# Substitutions in a minibinder against a NAC domain protein

The target is a NAC domain-containing protein from Tracheophyta: MEGRDDVKSEEILMPGFRFHPTDEELVSFYLKKKIQQKPISIELIRQLDIYKFDPWDLPKLANTGGETEWYFYCPRDRKYRNSARPNRVTAAGFWKATGTDRPIYSSKGTRCVGLKKSLVFYKGRAARGIKTDWMMHEFRLPSLADPSLPKRPIDKTIPLNVRISIHIL

We start from this 65-residue minibinder: GDMERLAEEIRRRYGDDAARAFEAFYRRHRPEPPRFRDDAERRRMAAIYGEFFRDYAEAWYEVHR

In silico complex, binder last:
């Protein structure tokens, strides 16, 4: 039973269960538990190095998702742990940020519980990339802002919690 | 039923705000009453999902205390 991390979500989910997390839930519950290595009894979000795949291949790899949104925990590249510009290049193109990180606040206060960055996928390379309808939201914990998190190994091995959304026209 | 008992447990342990957060979280994840094949399936799923929701309530409380 414990070795079934790749079981399809429909096979282990309670009938009627829907996966529609808020940004706060993604960072303060799901991602935090993942980074603390305290597994949640239902593994709803699969870990995957999403940059090894083009975005149109990701929906079939997710444990849960609807027609337009899929979720993955994504490892950070250890070689570039201090990088301000992590590598977000795939076989067919690249993800480009639409802005800087925005804070995610707890529902009852001004405590920053996480950071959110939005990205759009471009097919091709560099200045010749063609904008697509694929959008990703990248979520991170602000390790300095949450003293309950371990200090040392997290900074080097923390998976990013990413949410990938497609805008259907 | 099981959701009402869990909400009362959470309210006793973590207070009214945590119970309300749990109820909203529950509704976002299970808006329809579940249908189960038999009582054994219902009990198994209740245990798995009970642990899941208790973990959420604890995490919520720690963030907001």
């Amino acid at each position: 039973m414990e070795g079934r991390d790749d079981v399809k979500s429909e096979e282990i989910l309670m009938p009627g269960f829907r996966f529609h997390p808020t940004d706060e839930e993604l960072v303060s519950f799901y991602l935090k538990k993942k980074i603390q290595q305290k597994p949640i009894s239902i593994e709803l979000i699969r870990q995957l190095d999403i940059y090894k795949f083009d975005p149109w291949d990701l929906p079939k790899l997710a444990n849960t998702g609807g027609e337009t949104e899929w979720y993955f925990y994504c490892p950070r590249d250890r070689k570039y742990r201090n990088s301000a510009r992590p590598n977000r290049v795939t076989a067919a193109g690249f993800w480009k940020a639409t802005g800087t990180d925005r804070p995610i606040y707890s529902s009852k206060g001004t405590r920053c519980v996480g950071l959110k960055k939005s990205l759009v996928f471009y097919k091709g390379r560099a200045a010749r990339g063609i904008k697509t309808d694929w959008m990703m939201h990248e979520f991170r914990l602000p390790s300095l802002a949450d003293p309950s998190l371990p200090k040392r190994p997290i900074d080097k091995t923390i998976p990013l919690n990413v949410r990938i959304s497609i805008h259907i026209l | 039923g099981d959701m009402e008992r869990l909400a009362e447990e959470i309210r006793r342990r973590y207070g009214d705000d945590a119970a309300r957060a749990f109820e909203a979280f529950y509704r976002r994840h299970r808006p329809e009453p579940p249908r189960f094949r038999d009582d054994a399936e219902r009990r198994r799923m209740a245990a798995i999902y009970g642990e899941f929701f208790r973990d959420y309530a604890e995490a919520w409380y720690e963030v907001h205390r």

Every structure and every effect on binding described here is computed rather than measured.

1. With H29N, predicted affinity for the target stays about where it is. In helix 2 of the binder, His29 lies against the target's Phe17 and Phe19 and hydrogen-bonds to its Tyr30. Asparagine keeps only Phe17 of these, along with a backbone-to-backbone hydrogen bond to target Arg18, so the ring's extra contacts seem dispensable. The starting design remains our baseline.

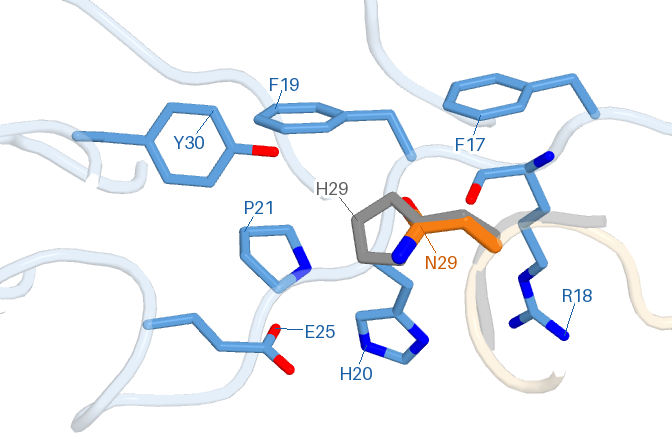
H29N near target Phe17, Arg18, Phe19 and Tyr30, with the old side chain in gray, the new one in orange and target residues in blue. Throughout, dashed lines are the polar contacts of just the one model drawn; only those that persist from model to model count as bonds in the text.

2. For the A59L variant, the modelled interface binds far worse. Ala59, in the binder's helix 3, touches target Phe29, and leucine extends to target Lys32 and Lys33 as well. Meanwhile, the binder's loop residues Arg30, Pro34 and Phe36 all lose target Met14. Extra bulk here may shift the binder enough to disturb distant contacts, and we keep alanine.

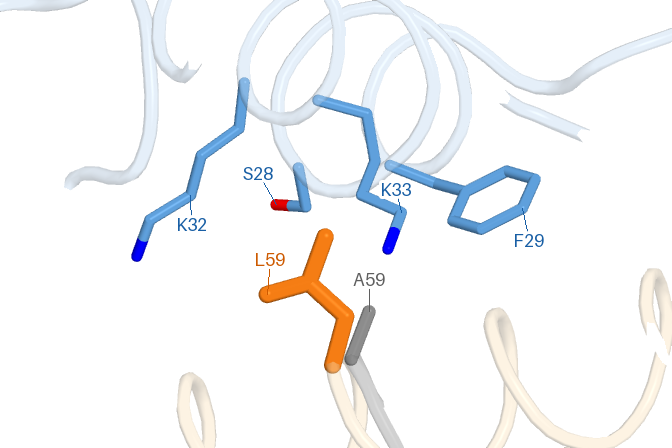
A59L beside target Ser28, Phe29, Lys32 and Lys33.

3. When R28Y+F52L+H64W is present, the binder's hold is expected to loosen greatly. In the baseline, binder Arg28 forms a salt bridge with target Glu25, binder Phe52 nestles among aromatic and aliphatic side chains, and binder His64 hydrogen-bonds to target Glu24 and Ser107. The variant cannot be placed reliably on the target, so we drop it without knowing which substitution does the damage.

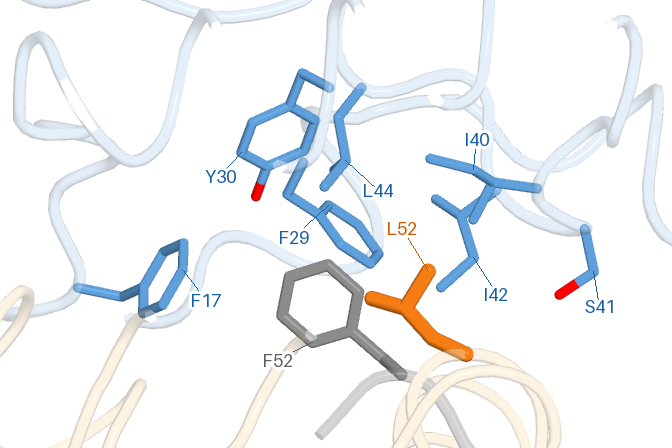
F52L among target Phe17, Phe29, Tyr30, Ile40, Ile42 and Leu44.

4. The model says H29Q+D55W+Y56L severely weakens the interface. Besides changing binder His29, this replaces Asp55 and Tyr56, two helix 3 residues that rest against target Phe29. Reshaping both could spoil the fit around that ring, but the variant has no trustworthy bound structure in which to check. None of the three is kept.

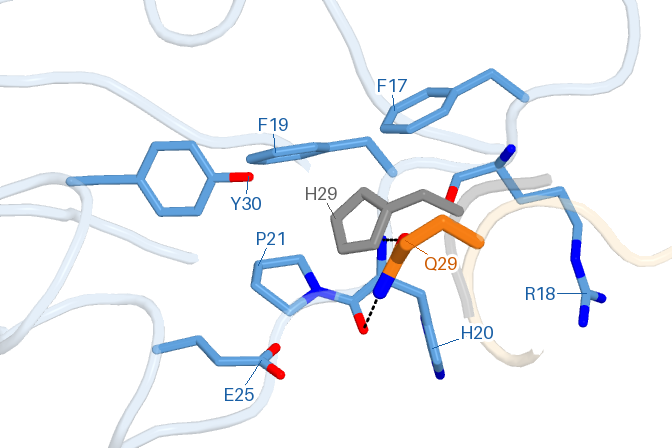
H29Q with target Phe17, Arg18, Phe19 and Tyr30.

5. Looking at P34Y+F52K+Y56W, the computed verdict on binding is strongly unfavorable. Beforehand, the binder's Pro34 meets target Met14, while its Phe52 and Tyr56 share target Phe29. Afterward, the binder's position is uncertain. A charged lysine in the greasy surroundings of its Phe52 is a plausible cause, though the other substitutions may contribute, and the baseline stands.

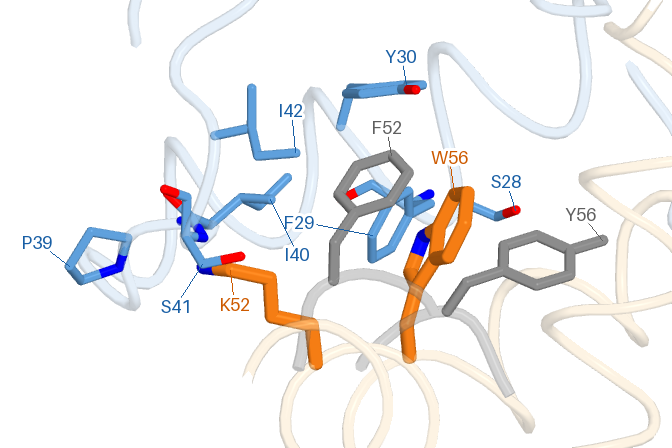
F52K+Y56W laid onto the earlier design's pose, near target Phe29, Tyr30, Ile40 and Ile42.

6. With R30F, affinity is predicted to increase. Arg30, in the binder loop after helix 2, leans on target Met14, whereas the new phenylalanine meets target Phe17. An uncharged aromatic ring probably suits this nonpolar patch better than arginine does. The gain comes even though binder His29 loses target Phe19 and binder Tyr49 loses target Leu13. We carry R30F forward in the new baseline.

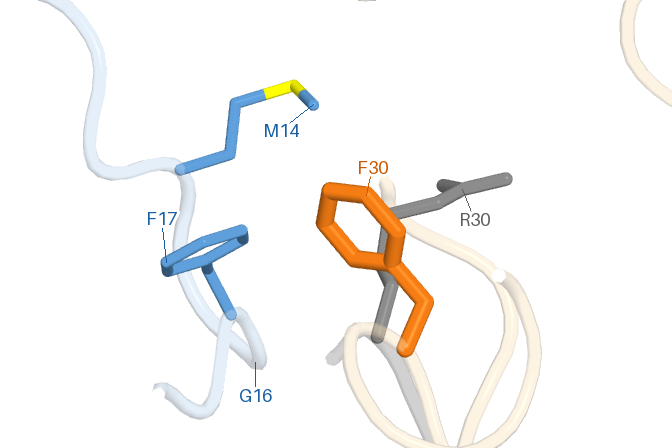
R30F alongside target Met14, Gly16 and Phe17.

7. For the F52Q variant, predicted binding is far worse. From helix 3, binder Phe52 reaches into a hydrophobic pocket formed by target Phe29, Tyr30, Ile40, Ile42 and Leu44. With glutamine, no dependable arrangement of the complex emerges. This time the substitution stands alone, which suggests that a polar amide cannot replace the ring's broad nonpolar surface. Phenylalanine stays.

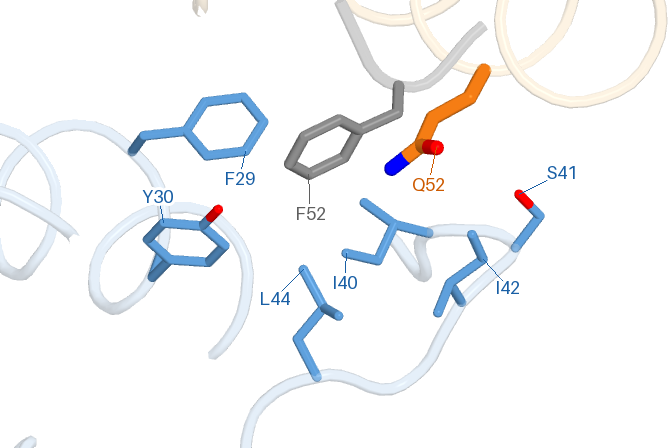
F52Q surrounded by target Phe29, Tyr30, Ile40, Ile42 and Leu44.

8. With E51H in place, the binder's modelled grip holds roughly steady. Glu51 of helix 3 makes a salt bridge with target Arg4 and sits against target Ser41. Histidine gives up the bridge and only grazes the serine. That charge pair apparently adds little, as is common where water competes for both partners. The substitution is not adopted.

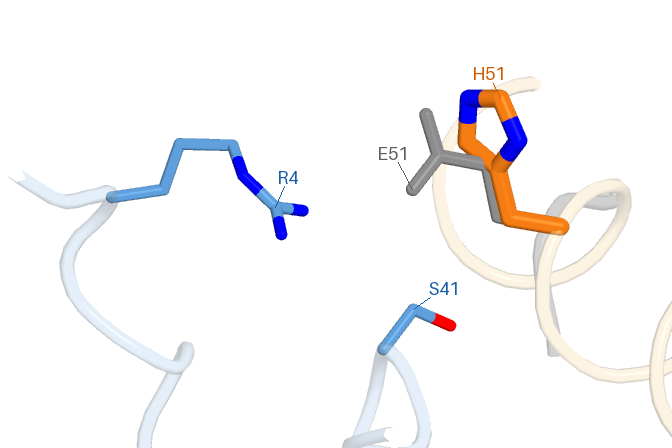
E51H with target Arg4 and Ser41.

9. The model has R44N+M45Q+V63P weakening the interface sharply. All three lie in the binder's helix 3. Its Arg44 has only a marginal contact with target Glu11 to lose, and its Gln45 still meets target Met14, but its Pro63 loses valine's backbone hydrogen bond to target Arg111. The salt bridge from binder Asp17 to target Lys108 also goes. Proline may distort the helix end, although its effect is not isolated, and we discard the set.

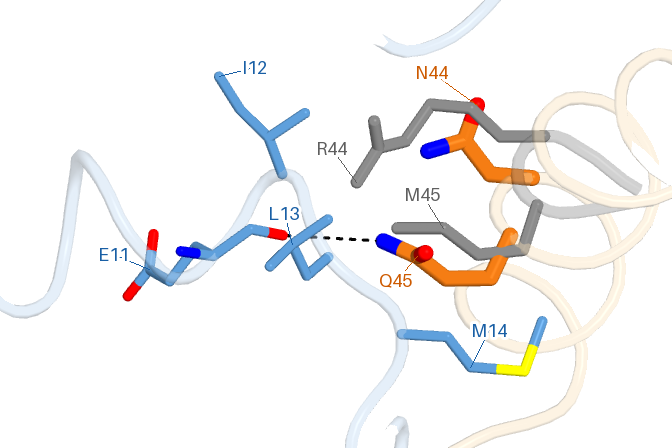
R44N+M45Q near target Glu11, Ile12, Leu13 and Met14.

10. As for P34E, the predicted effect on binding is neutral. Pro34 in the binder loop touches target Met14, while glutamate finds no lasting partner. Other contacts rearrange: binder Ile48 trades target Ile12 and Ile42 for Met14, and binder Arg35 approaches the like-charged target Arg18. The proline contact looks expendable, but with nothing gained the baseline is unchanged.

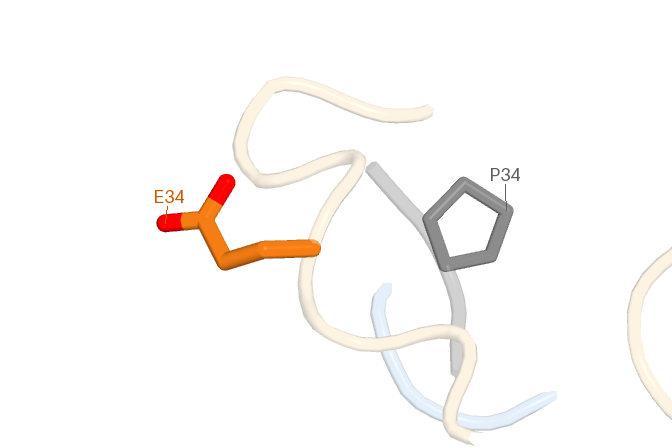
P34E, with the old binder laid onto the new pose and no target residue close enough to draw.

11. Given I48M+Y49L+E58Q, computed affinity hardly moves. Along binder helix 3, Met48 keeps target Ile42 but loses Ile12. Binder Leu49 retains only target Met14 from tyrosine's wider set of partners, and binder Gln58 gives up a salt bridge to target Lys33. The contacts do not explain why so many losses cost so little. We stay with the baseline.

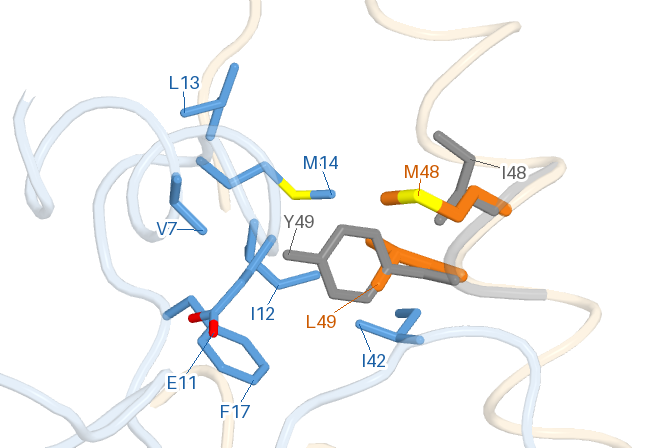
I48M+Y49L beside target Ile12, Met14, Phe17 and Ile42.

12. For the H29N+D39E+H64N variant, the interface is predicted to bind better. At the end of binder helix 3, His64 rests against target Ser106 and Lys108. Asparagine hydrogen-bonds to the backbone of target Ser107 and Lys108, and binder Trp60 gains a hydrogen bond to that same Ser107. Binder Asn29 keeps the existing contacts, and binder position 39 has no stable contact either way. A small amide matching the target loop's backbone is thus a likely explanation, though H64N is never tested alone. All three substitutions join the baseline.

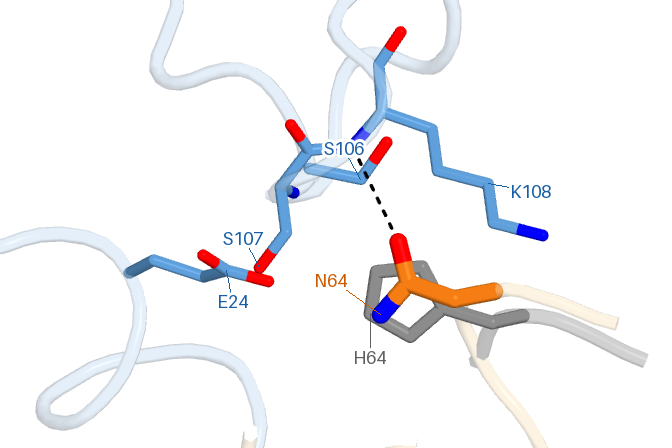
H64N with target Glu24, Ser106, Ser107 and Lys108.

13. When E62V is present, the binder's hold is expected to stay much the same. Glu62 in helix 3 only skims target Lys32 and Arg111, and valine just brushes the latter. The position seems too peripheral for its charge to matter much, and we leave it as glutamate.

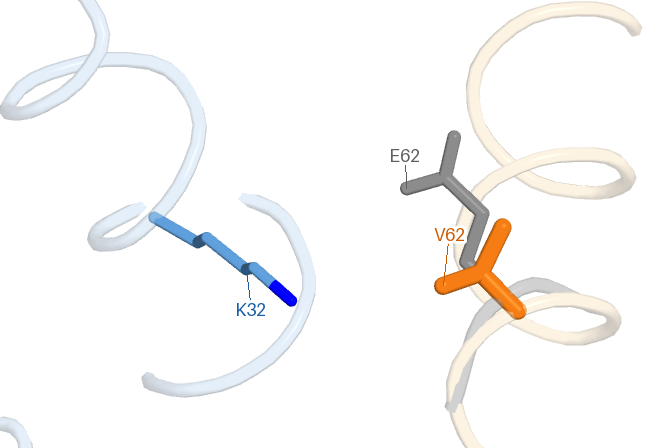
E62V next to target Lys32.

14. The model says F36Y+E51Q+D55H weakens the interface. In the binder, Tyr36 preserves the loop's contact with target Met14, Gln51 eases away from target Ser41, and His55 adds target Ile40 to its contact with Phe29. Binder Phe30 also loses target Gly16. These mixed changes point to no single cause, and the variant is set aside.

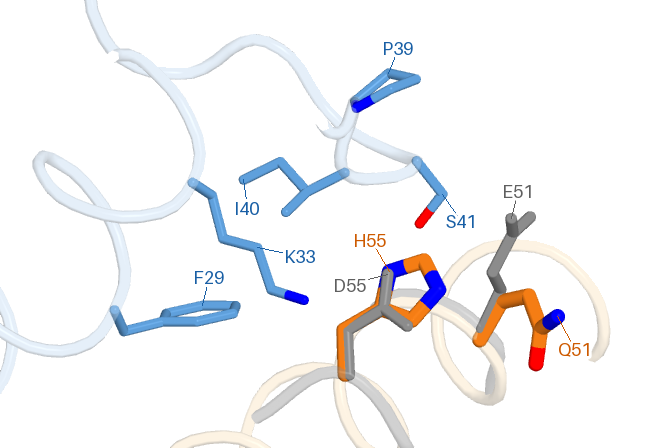
E51Q+D55H near target Phe29, Lys33, Ile40 and Ser41.

15. Turning to F52E, the predicted verdict is heavily unfavorable. Glutamate makes hydrogen bonds to target Ser41 and the backbone of target Ile42, but abandons the ring's contacts with target Phe29, Tyr30 and Leu44. Binder Phe25 loses target Phe29 too. The new polar bonds presumably cannot repay the cost of vacating a hydrophobic pocket and putting a charge beside it, so we keep phenylalanine.

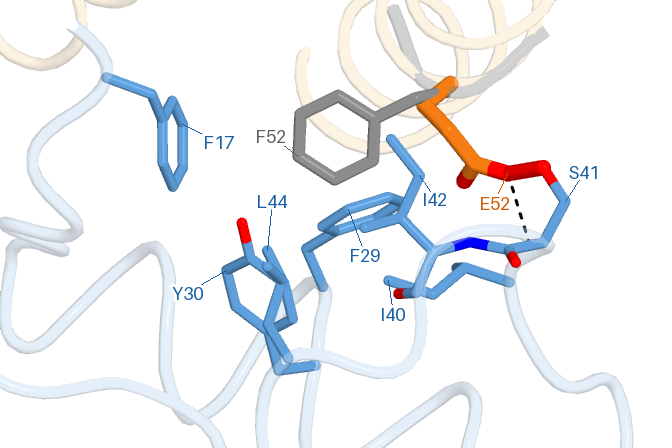
F52E among target Phe29, Tyr30, Ile40, Ser41, Ile42 and Leu44.

16. In the case of F36M, affinity is expected to stay put. Both side chains reach from the binder loop to target Met14, and no other contact changes. A flexible nonpolar group appears to serve as well as a ring here. The baseline keeps its Phe36.

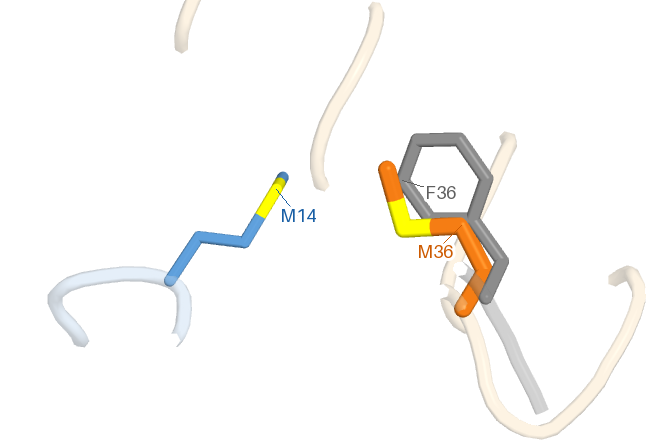
F36M beside target Met14.

17. For the Y49L variant, the modelled interface binds about as well as before. Tyr49 in binder helix 3 touches target Met14, Phe17 and Ile42 and hydrogen-bonds to the methionine's backbone. Leucine keeps only the nonpolar contact with that methionine. As in variant 11, tyrosine's ring and hydroxyl seem optional, although we have no gain to carry forward.

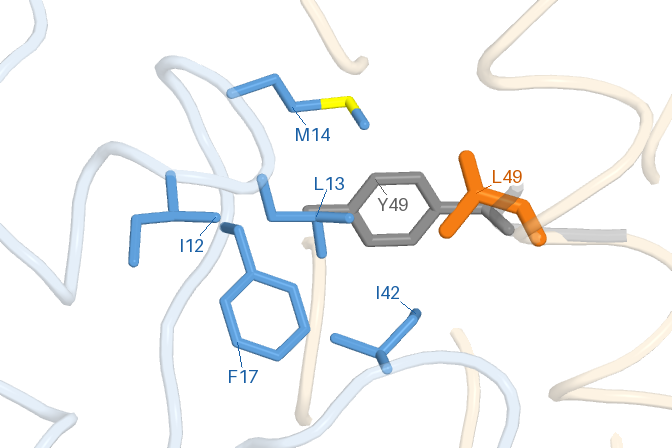
Y49L with target Met14, Phe17 and Ile42.

18. Once F25Y+M45V+E51Y is introduced, the predicted hold loosens a great deal. In binder helix 2, Tyr25 exchanges phenylalanine's contact with target Phe29 for a hydrogen bond to target Tyr30. Binder Val45 still meets target Met14, while binder Tyr51 scarcely reaches target Ser41. A hydroxyl beside the hydrophobic pocket may be disruptive, but we cannot separate the three effects, and none is retained.

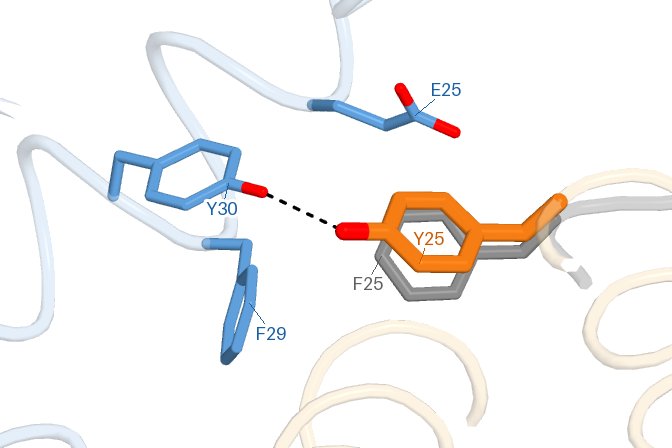
F25Y near target Glu25, Phe29 and Tyr30.

19. According to the model, F52A greatly weakens the interface. Alanine preserves the backbone hydrogen bond to target Ser41 and the contact with target Ile42, but cannot reach the pocket's Phe29, Tyr30, Ile40 or Leu44. Since alanine adds neither charge nor polarity, losing the ring's bulk appears sufficient to do the harm. The baseline stands.

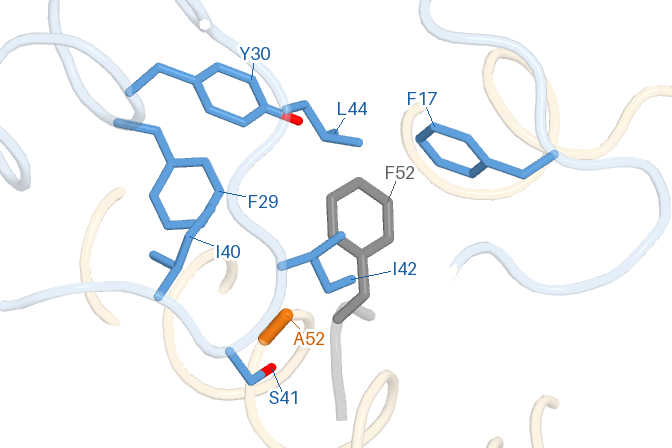
F52A with target Phe29, Tyr30, Ile40, Ser41, Ile42 and Leu44.

The best design overall is variant 12, which carries H29N+R30F+D39E+H64N. It is predicted to bind far better than the start, with a confidently modelled interface.

Here is its sequence: GDMERLAEEIRRRYGDDAARAFEAFYRRNFPEPPRFRDEAERRRMAAIYGEFFRDYAEAWYEVNR

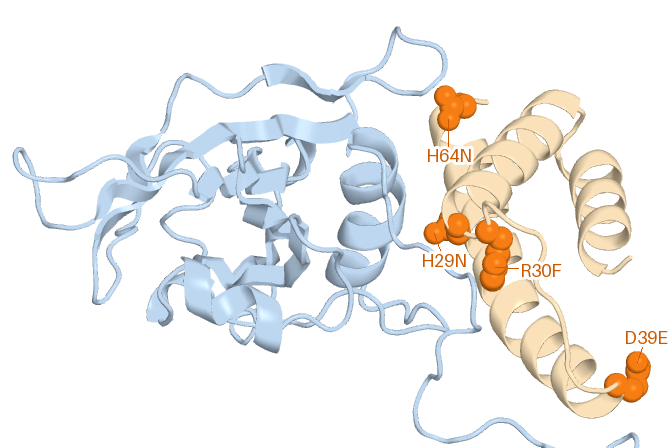
The whole final complex, with the target in pale blue, the binder in pale orange and the side chains of H29N+R30F+D39E+H64N as orange spheres.

So what does this target want from a binder? Above all, the predictions favor phenylalanine at binder position 52, filling the pocket of target Phe29, Tyr30, Ile40, Ile42 and Leu44. They also favor an aromatic ring at binder position 30, beside target Met14 and Phe17, and, less certainly, a small amide at position 64 to bond with the backbone of target Ser107 and Lys108. The binder's Phe25, Arg28, Asp55, Tyr56 and Val63 support this interface and are prudent to keep, though they are changed only in combinations. Binder positions 29, 34, 36, 49, 51 and 62 each tolerate the single substitution tried.

The predictions argue against a small, polar or charged residue at binder position 52, and against leucine's bulk at position 59. Proline at position 63 and tyrosine at position 25 are suspect as well. Here, keeping the hydrophobic pocket filled appears to matter more to predicted binding than preserving the salt bridges to target Arg4 and Lys33.